The target is an alkylmercury lyase from Halorussus, or possibly one domain of it. The site combines helices with neighboring loops and is approached by a nanobody, mainly through CDR2 and CDR3.

Target sequence: MSEPDSANVESSGEPSDVESNETESSDRPNTTGRNDAAPVEERRLRPEVAENLRTLFGTDDRPETFGGWLDTLAETFGDDWPPAVPELCHDEDGRHRAETDDETYRFVCVLDAVLLPFLVDESVEVRSAGPETGETVTSVVSQAGIETDPEDAVLSFGVASVEPGTEVTARLTYETMCPYIHAFPDRDAYEQWDERTDAPTTAMPLSDGFALARAMARV

Starting nanobody: EVQLLESGGGLVQPGGSLRLSCAASGFTIDDDSMSWVRQAPGKGPEWVSGIFSWSFYIYYADSVKGRFTISRDNSKNTLYLQMNSLRAEDTAVYYCAKLKSMYFSLKIEYRGQGTLVTVSS

Here is the predicted structure of the unmutated complex.
Amino acid sequence: MSEPDSANVESSGEPSDVESNETESSDRPNTTGRNDAAPVEERRLRPEVAENLRTLFGTDDRPETFGGWLDTLAETFGDDWPPAVPELCHDEDGRHRAETDDETYRFVCVLDAVLLPFLVDESVEVRSAGPETGETVTSVVSQAGIETDPEDAVLSFGVASVEPGTEVTARLTYETMCPYIHAFPDRDAYEQWDERTDAPTTAMPLSDGFALARAMARV
Amino acid sequence: EVQLLESGGGLVQPGGSLRLSCAASGFTIDDDSMSWVRQAPGKGPEWVSGIFSWSFYIYYADSVKGRFTISRDNSKNTLYLQMNSLRAEDTAVYYCAKLKSMYFSLKIEYRGQGTLVTVSS
């Protein structure tokens, strides 16, 4: 049941940028336990993406981190954040199919599919066709976590520039961000697509995209 | 300056049909998200159906899925709700609403005066 009755409760929004790096490892032994990862809110935004976010949302300063970006979302949309499920980037031809027990959805961007469990409180199976090769990435997403196949799947995050002074709307946000937010089976597929893309983008593991979606839901 | 004028309500028997119309002025209807909201006697408002400008997504409440159809005619700047297989619980005042385009959430910016639908034997 994905009814607008839930409109009073939940969020979506376009994600903040997350910087993607090559496989730089820093696995130093600290203790016998696992290394803690910094919260996604502390992750820094690339300057080019941050500038496009500043222009899109009409703020004075660029957000320096995803936390700053999430604060921008909260300030811009206020009590209207988060979006209801009907307000997500639905498209019959969308690359990202999301399936709950009761409903099947298609989205333009993968981040709305990954956000969906936080809006409907259900586990969601996501099947994504990559924009470069059409290869499928699958994931099972819940509020507790994400599992992806392939395990090394990559999420792109990008934002087109807009003319300064343009009033932000849900429509403008989707038009400028959703075309650049996709899932790829690996980094090579992302890079082939990125070479043709005319907006600044970055890549991150799809699991980091889940952390971003979770943080967006909690704004 | 923005006006939403609902019409087409009335008394109808269970199983019958009605078509509600909402004539919009002061804005172009296909540029904005639009919805139908109803309020039954003694109850709070209930969101019935919506059409969203950016996604072409059409929402229906579970209680009306398969029976109601929302549509718009841009040449007449008019939103419609076709209601079939009407039931007594569909009795309500039906309001046409323009949703805020700047914000997420189902926040109503303007709504009309409403049109009463009574489904009774």

Numbering is sequential along each chain and follows no antibody scheme. All structures are computed, as is each verdict on whether binding rises, falls or holds; nothing is measured. Every mutant carries replacements in the reference, the best nanobody so far.

## Mutant 1

What follows from asparagine in place of Trp54 and tyrosine in place of Ser101?

The pair is predicted to impair binding. In the reference, CDR2's Trp54 rests against target Glu87, Ala170, Arg171 and Tyr174, while CDR3's Ser101 shares a backbone hydrogen bond with target Ala170. The mutant cannot be placed reliably, perhaps because asparagine covers far less surface than tryptophan.

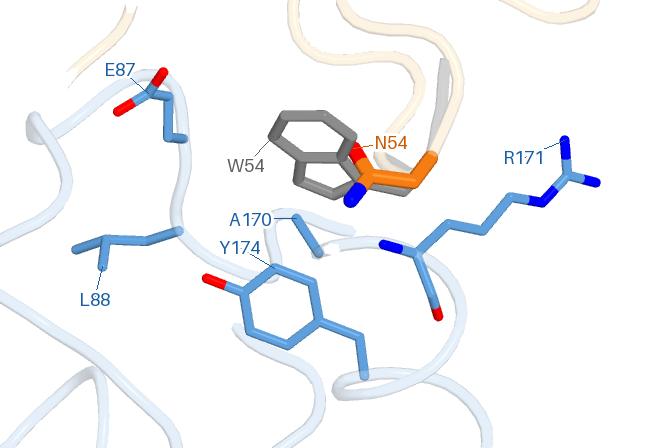
Asparagine (orange) in place of Trp54 (gray), overlaid on the reference pose near target Glu87, Arg171 and Tyr174 (blue). The close-ups each come from a single predicted structure, whose polar contacts are dashed; the discussion ignores those that don't recur across predictions.

## Mutant 2

How does CDR3 respond to lysine in place of Ser101 and phenylalanine in place of Met102?

Predicted binding is essentially unchanged, so the reference stays. Lys101 finds no steady partner, and binder Tyr103 loses target Phe77. Phe102 lies against target Thr169, which methionine only grazes, possibly offsetting those losses.

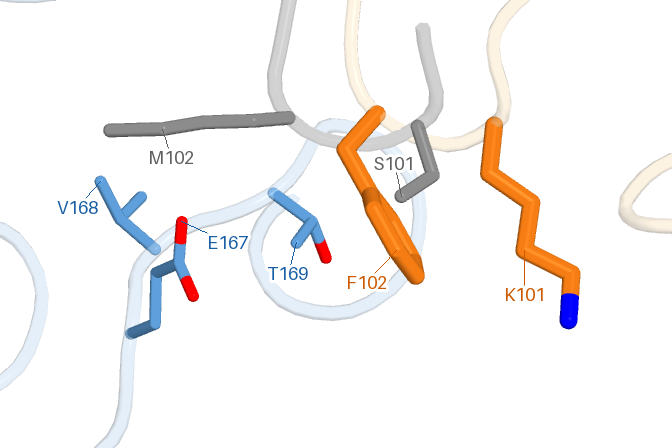
Lys101 and Phe102 replacements, with target Glu167, Val168 and Thr169.

## Mutant 3

What about asparagine in place of Tyr57 and methionine in place of Tyr59?

The predicted effect is negative. Of these CDR2 tyrosines, Tyr57 leans on target Pro86 and His90, whereas Tyr59 just brushes that proline. No dependable pose emerges. Aromatic rings suit proline and histidine surfaces, so lost packing is a plausible cause.

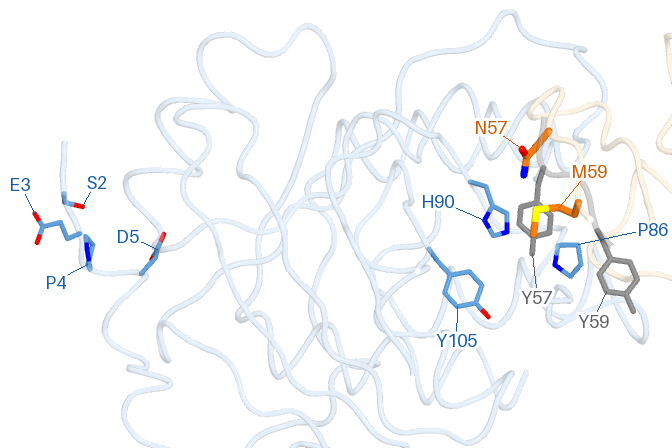
Asn57 and Met59 replacements, with target Pro86, His90 and Tyr105.

## Mutant 4

How does CDR2 fare with arginine in place of Trp54 and isoleucine in place of Ser55?

Binding is predicted to diminish. A flexible cation replaces tryptophan's broad ring, and a branched side chain replaces the small serine beside target His90. Either could disturb the fit, but the new contacts are uncertain.

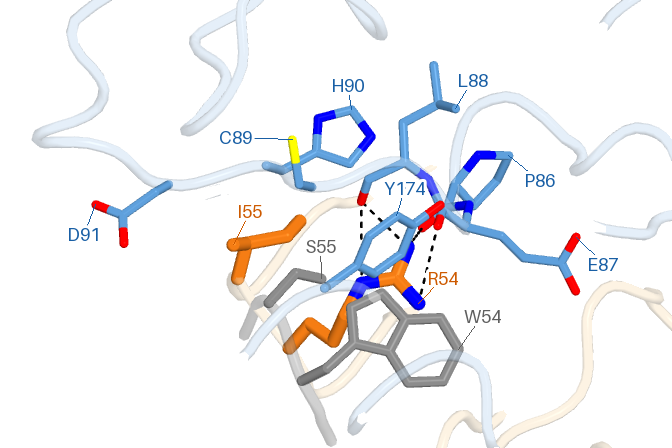
Arg54 and Ile55 replacements, with target Glu87, His90 and Tyr174.

## Mutant 5

What happens with arginine in place of Tyr57 and tyrosine in place of Ser105?

Together they are predicted to impair binding. CDR3's Ser105 touches target Asp80 and hydrogen-bonds through its backbone to target Glu87. Without a trustworthy mutant pose, a poorly fitting ring at 105 and a missing ring at 57 both remain possible explanations.

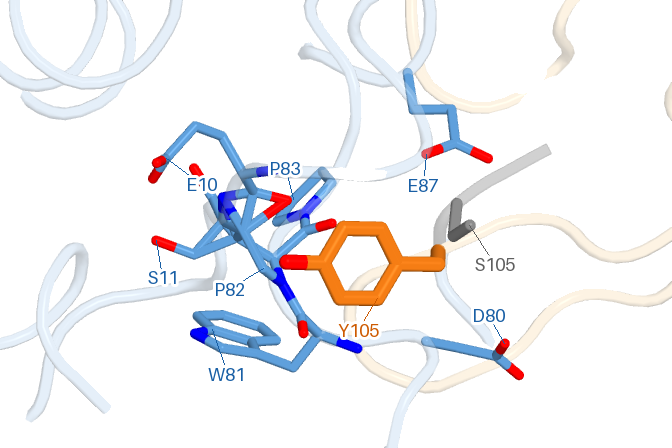
Tyrosine in place of Ser105, overlaid on the reference pose near target Asp80, Pro82 and Glu87.

## Mutant 6

What is the effect of valine in place of Ser101 and asparagine in place of Ser105?

It is predicted to be negative. Both serines hydrogen-bond to the target through their backbones, which the replacements could in principle also do. They may alter CDR3's shape, but the model is too uncertain to tell.

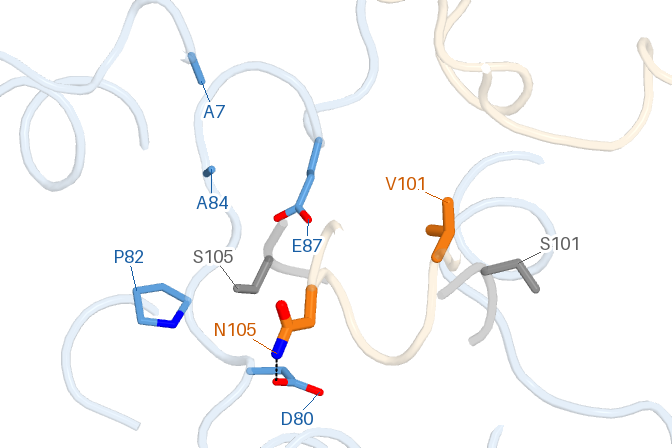
Val101 and Asn105 replacements, with target Asp80, Ala84 and Glu87.

## Mutant 7

How does arginine in place of both Trp54 and Met102 compare with the reference?

It is predicted to diminish binding, and no convincing pose results. Target Glu87 and Glu167 lie near the original residues, yet added positive charge apparently cannot make up for the tryptophan's packing.

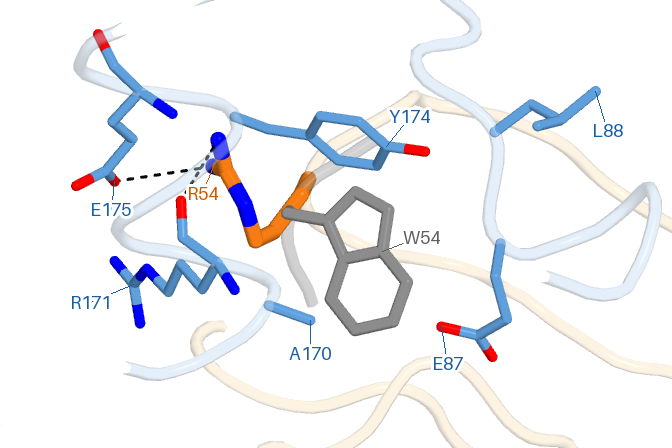
Arginine in place of Trp54, with target Glu87, Arg171 and Tyr174.

## Mutant 8

What comes of arginine in place of Tyr57 and aspartate in place of Tyr59?

The predicted effect is negative. Two charged groups replace the rings near target Pro86, probably a poor match for its nonpolar surface, although the mutant's placement is unresolved.

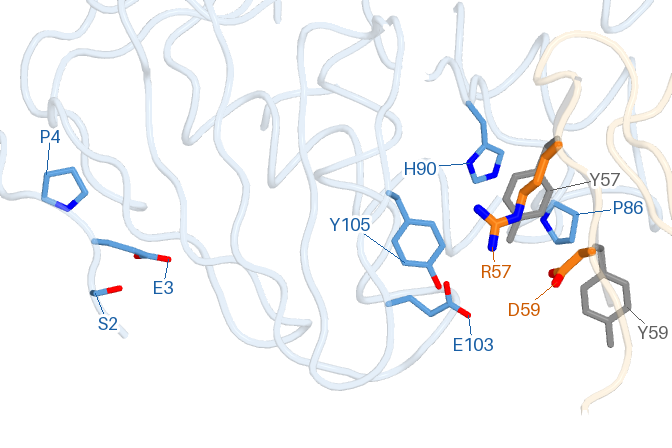
Arg57 and Asp59 replacements, with target Pro86, His90 and Glu103.

## Mutant 9

What about asparagine in place of Tyr57 with valine in place of Met102?

This combination is predicted to impair binding and yields no reliable arrangement. Since Met102 only skims the target, suspicion falls on the loss of Tyr57, though neither replacement is tested alone.

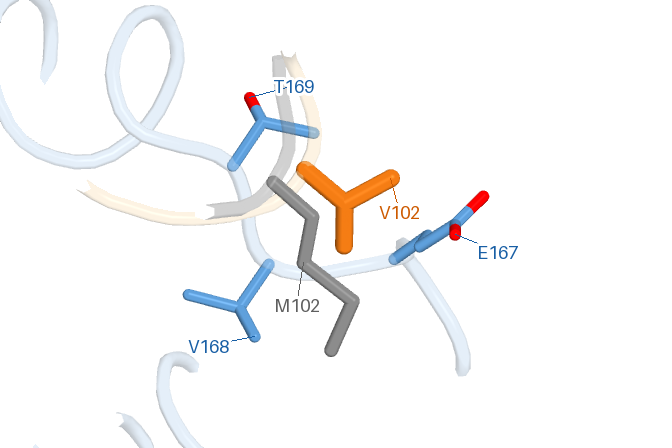
Valine in place of Met102, with target Glu167, Val168 and Thr169.

## Mutant 10

What do valine in place of Phe52 and glutamate in place of Ser101 do?

They are predicted to boost binding greatly, and this mutant becomes the reference. In CDR2, Val52 keeps phenylalanine's contact with target Pro86. Glu101 gives up serine's backbone bond and merely grazes target Thr169 and Ala170, while binder Trp54 loses its hydrogen bond to the backbone of target Glu87. These contacts do not explain the gain.

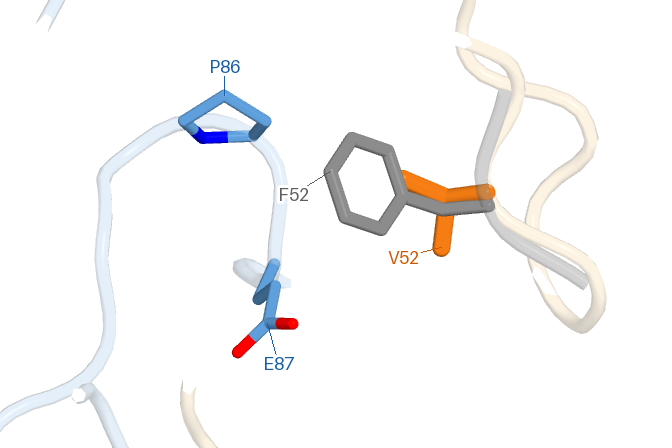
Valine in place of Phe52, with target Pro86 and Glu87.

## Mutant 11

Where do threonine in place of Ser55 and glutamate in place of Met102 lead?

The predicted effect is neutral, and neither is kept. Thr55 retains target His90 and adds Cys89 and Tyr174, but binder Phe104 loses that same tyrosine. Glu102 keeps target Thr169 while dropping Glu167, perhaps through charge repulsion. Gains and losses may cancel.

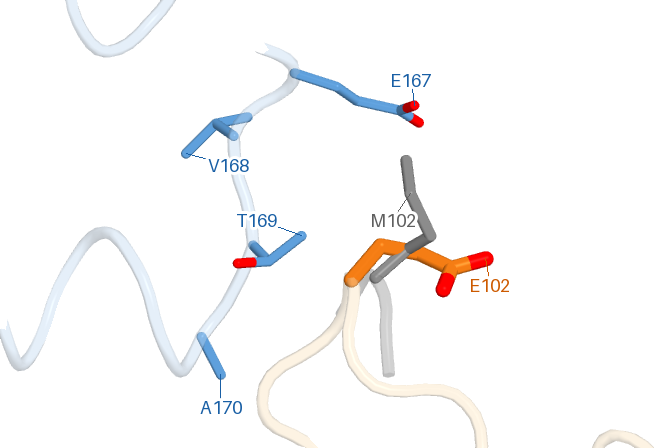
Glutamate in place of Met102, with target Glu167 through Ala170.

## Mutant 12

What results from phenylalanine in place of Met102 and lysine in place of Ser105?

Binding is predicted to improve, and both carry forward. The pose shifts, with residue 102 trading target Glu167 and Thr169 for Thr76 and Phe77. Lys105 forms a salt bridge with target Glu87 and hydrogen-bonds to the backbones of target Asp80 and Pro82, suggesting that a long cation suits this acidic stretch. Binder Glu101 also gains a hydrogen bond to the backbone of target Ala170, so the benefit may be distributed.

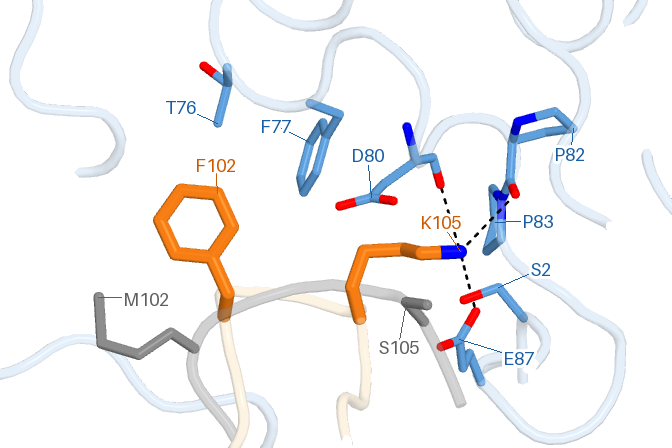
Phe102 and Lys105 replacements, with target Phe77, Asp80, Pro82 and Glu87.

## Mutant 13

How do arginine in place of Lys105 and histidine in place of Lys107 fare?

They are predicted to improve binding and join the reference. Arg105 keeps target Asp80 and the bond to Pro82's backbone but loses the Glu87 salt bridge. At CDR3 position 107, a hydrogen bond to target Asp80 replaces another salt bridge. The gain may come from a further shift in pose: binder Tyr57 now reaches target Val85 and Tyr105, and binder Glu101 hydrogen-bonds to target Thr169.

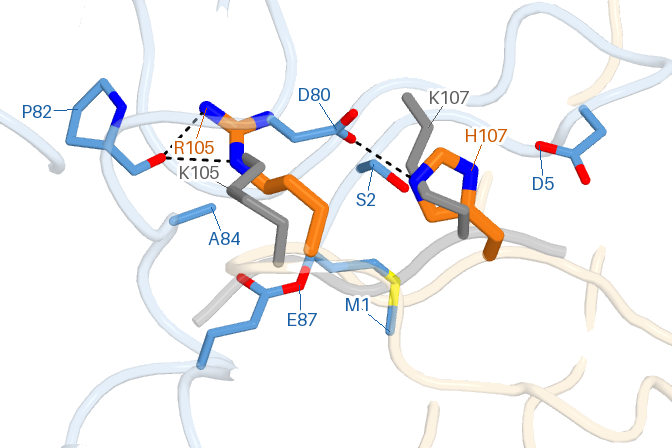
Arg105 and His107 replacements, with target Asp80, Pro82 and Glu87.

## Mutant 14

What follows from serine in place of Tyr57 and isoleucine in place of Tyr103?

The predicted effect is strongly negative. Binder Tyr57 covers target Val85, Pro86, His90 and Tyr105, while CDR3's Tyr103 spans target Phe77, Asp80, Glu167 and Val168. No credible pose remains, plausibly because the smaller side chains cannot fill these patches.

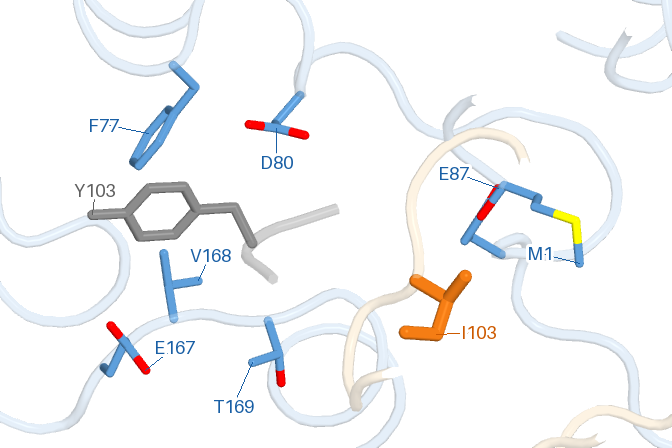
Isoleucine in place of Tyr103, overlaid on the reference pose near target Phe77, Asp80 and Val168.

## Mutant 15

What happens with methionine in place of Phe102 and phenylalanine in place of Tyr103?

Binding is predicted to hold roughly steady, and the reference stands. Contact between residue 102 and target Asp80 becomes faint, and binder Glu101 loses its bonds to the target backbone. Phe103, however, preserves most of tyrosine's packing and its backbone bond with target Ala170, suggesting that the hydroxyl is dispensable.

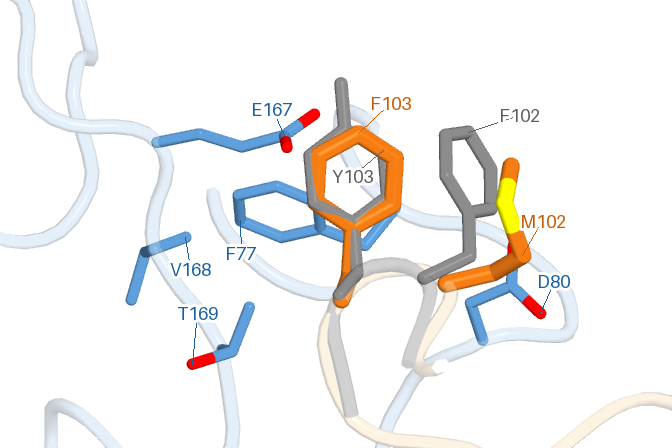
Met102 and Phe103 replacements, with target Phe77, Asp80 and Glu167.

## Mutant 16

How does CDR3 respond to valine in place of Phe104 and serine in place of Leu106?

The pair is predicted to diminish binding sharply. Phe104 nestles among target residues including Phe57, Phe77, Trp81, Pro83 and Val168, while Leu106 engages target Glu87. The mutant adopts a different pose, with Val104 against target Pro86 and Glu87 and Ser106 lacking a stable partner. Valine is probably too small for the hydrophobic pocket.

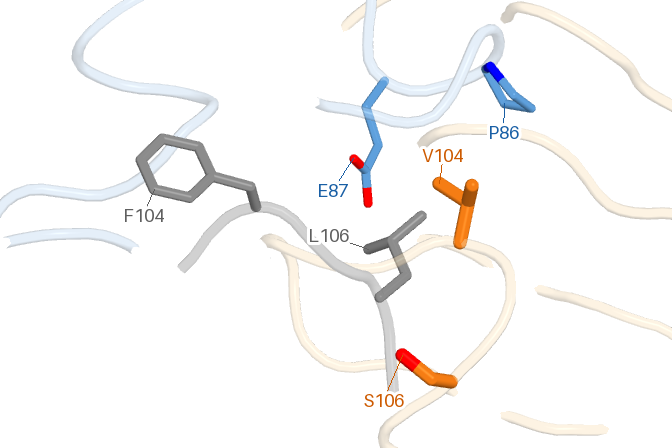
Val104 and Ser106 replacements, with target Pro86 and Glu87 and the reference overlaid on the new pose.

## What the target wants

Mutant 13 is the best design overall, with predicted binding far above the start. It carries the replacements Val52, Glu101, Phe102, Arg105 and His107.

Final sequence: EVQLLESGGGLVQPGGSLRLSCAASGFTIDDDSMSWVRQAPGKGPEWVSGIVSWSFYIYYADSVKGRFTISRDNSKNTLYLQMNSLRAEDTAVYYCAKLKEFYFRLHIEYRGQGTLVTVSS

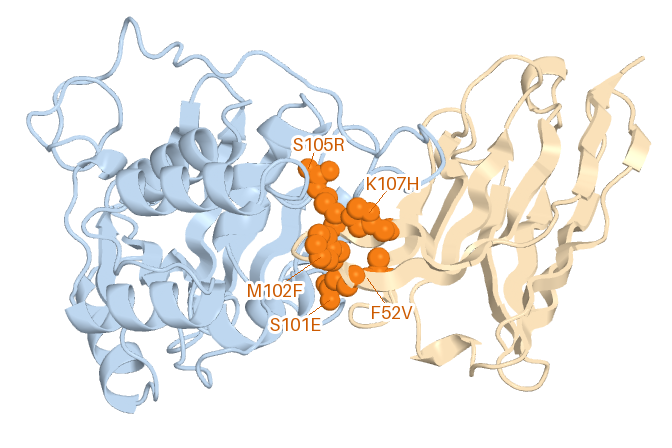
The final complex, with the target pale blue, the nanobody pale orange and side chains that differ from the start as orange spheres.

The predictions favor an interface carried by aromatic binder residues: Trp54 against the target's Arg171 and Tyr174, Tyr57 over its Pro86 and His90, tyrosine or phenylalanine at 103, and Phe104 in its hydrophobic pocket. Around these, they favor valine at 52 together with glutamate at 101, a long cation at 105, and a hydrogen-bonding group at 107 facing target Asp80. Binder position 102 appears more permissive.

The predictions argue against nonaromatic residues at binder positions 54, 57, 103 and 104, and against judging a design by its salt bridges alone. Because every replacement comes paired with another, each single-position preference remains an inference.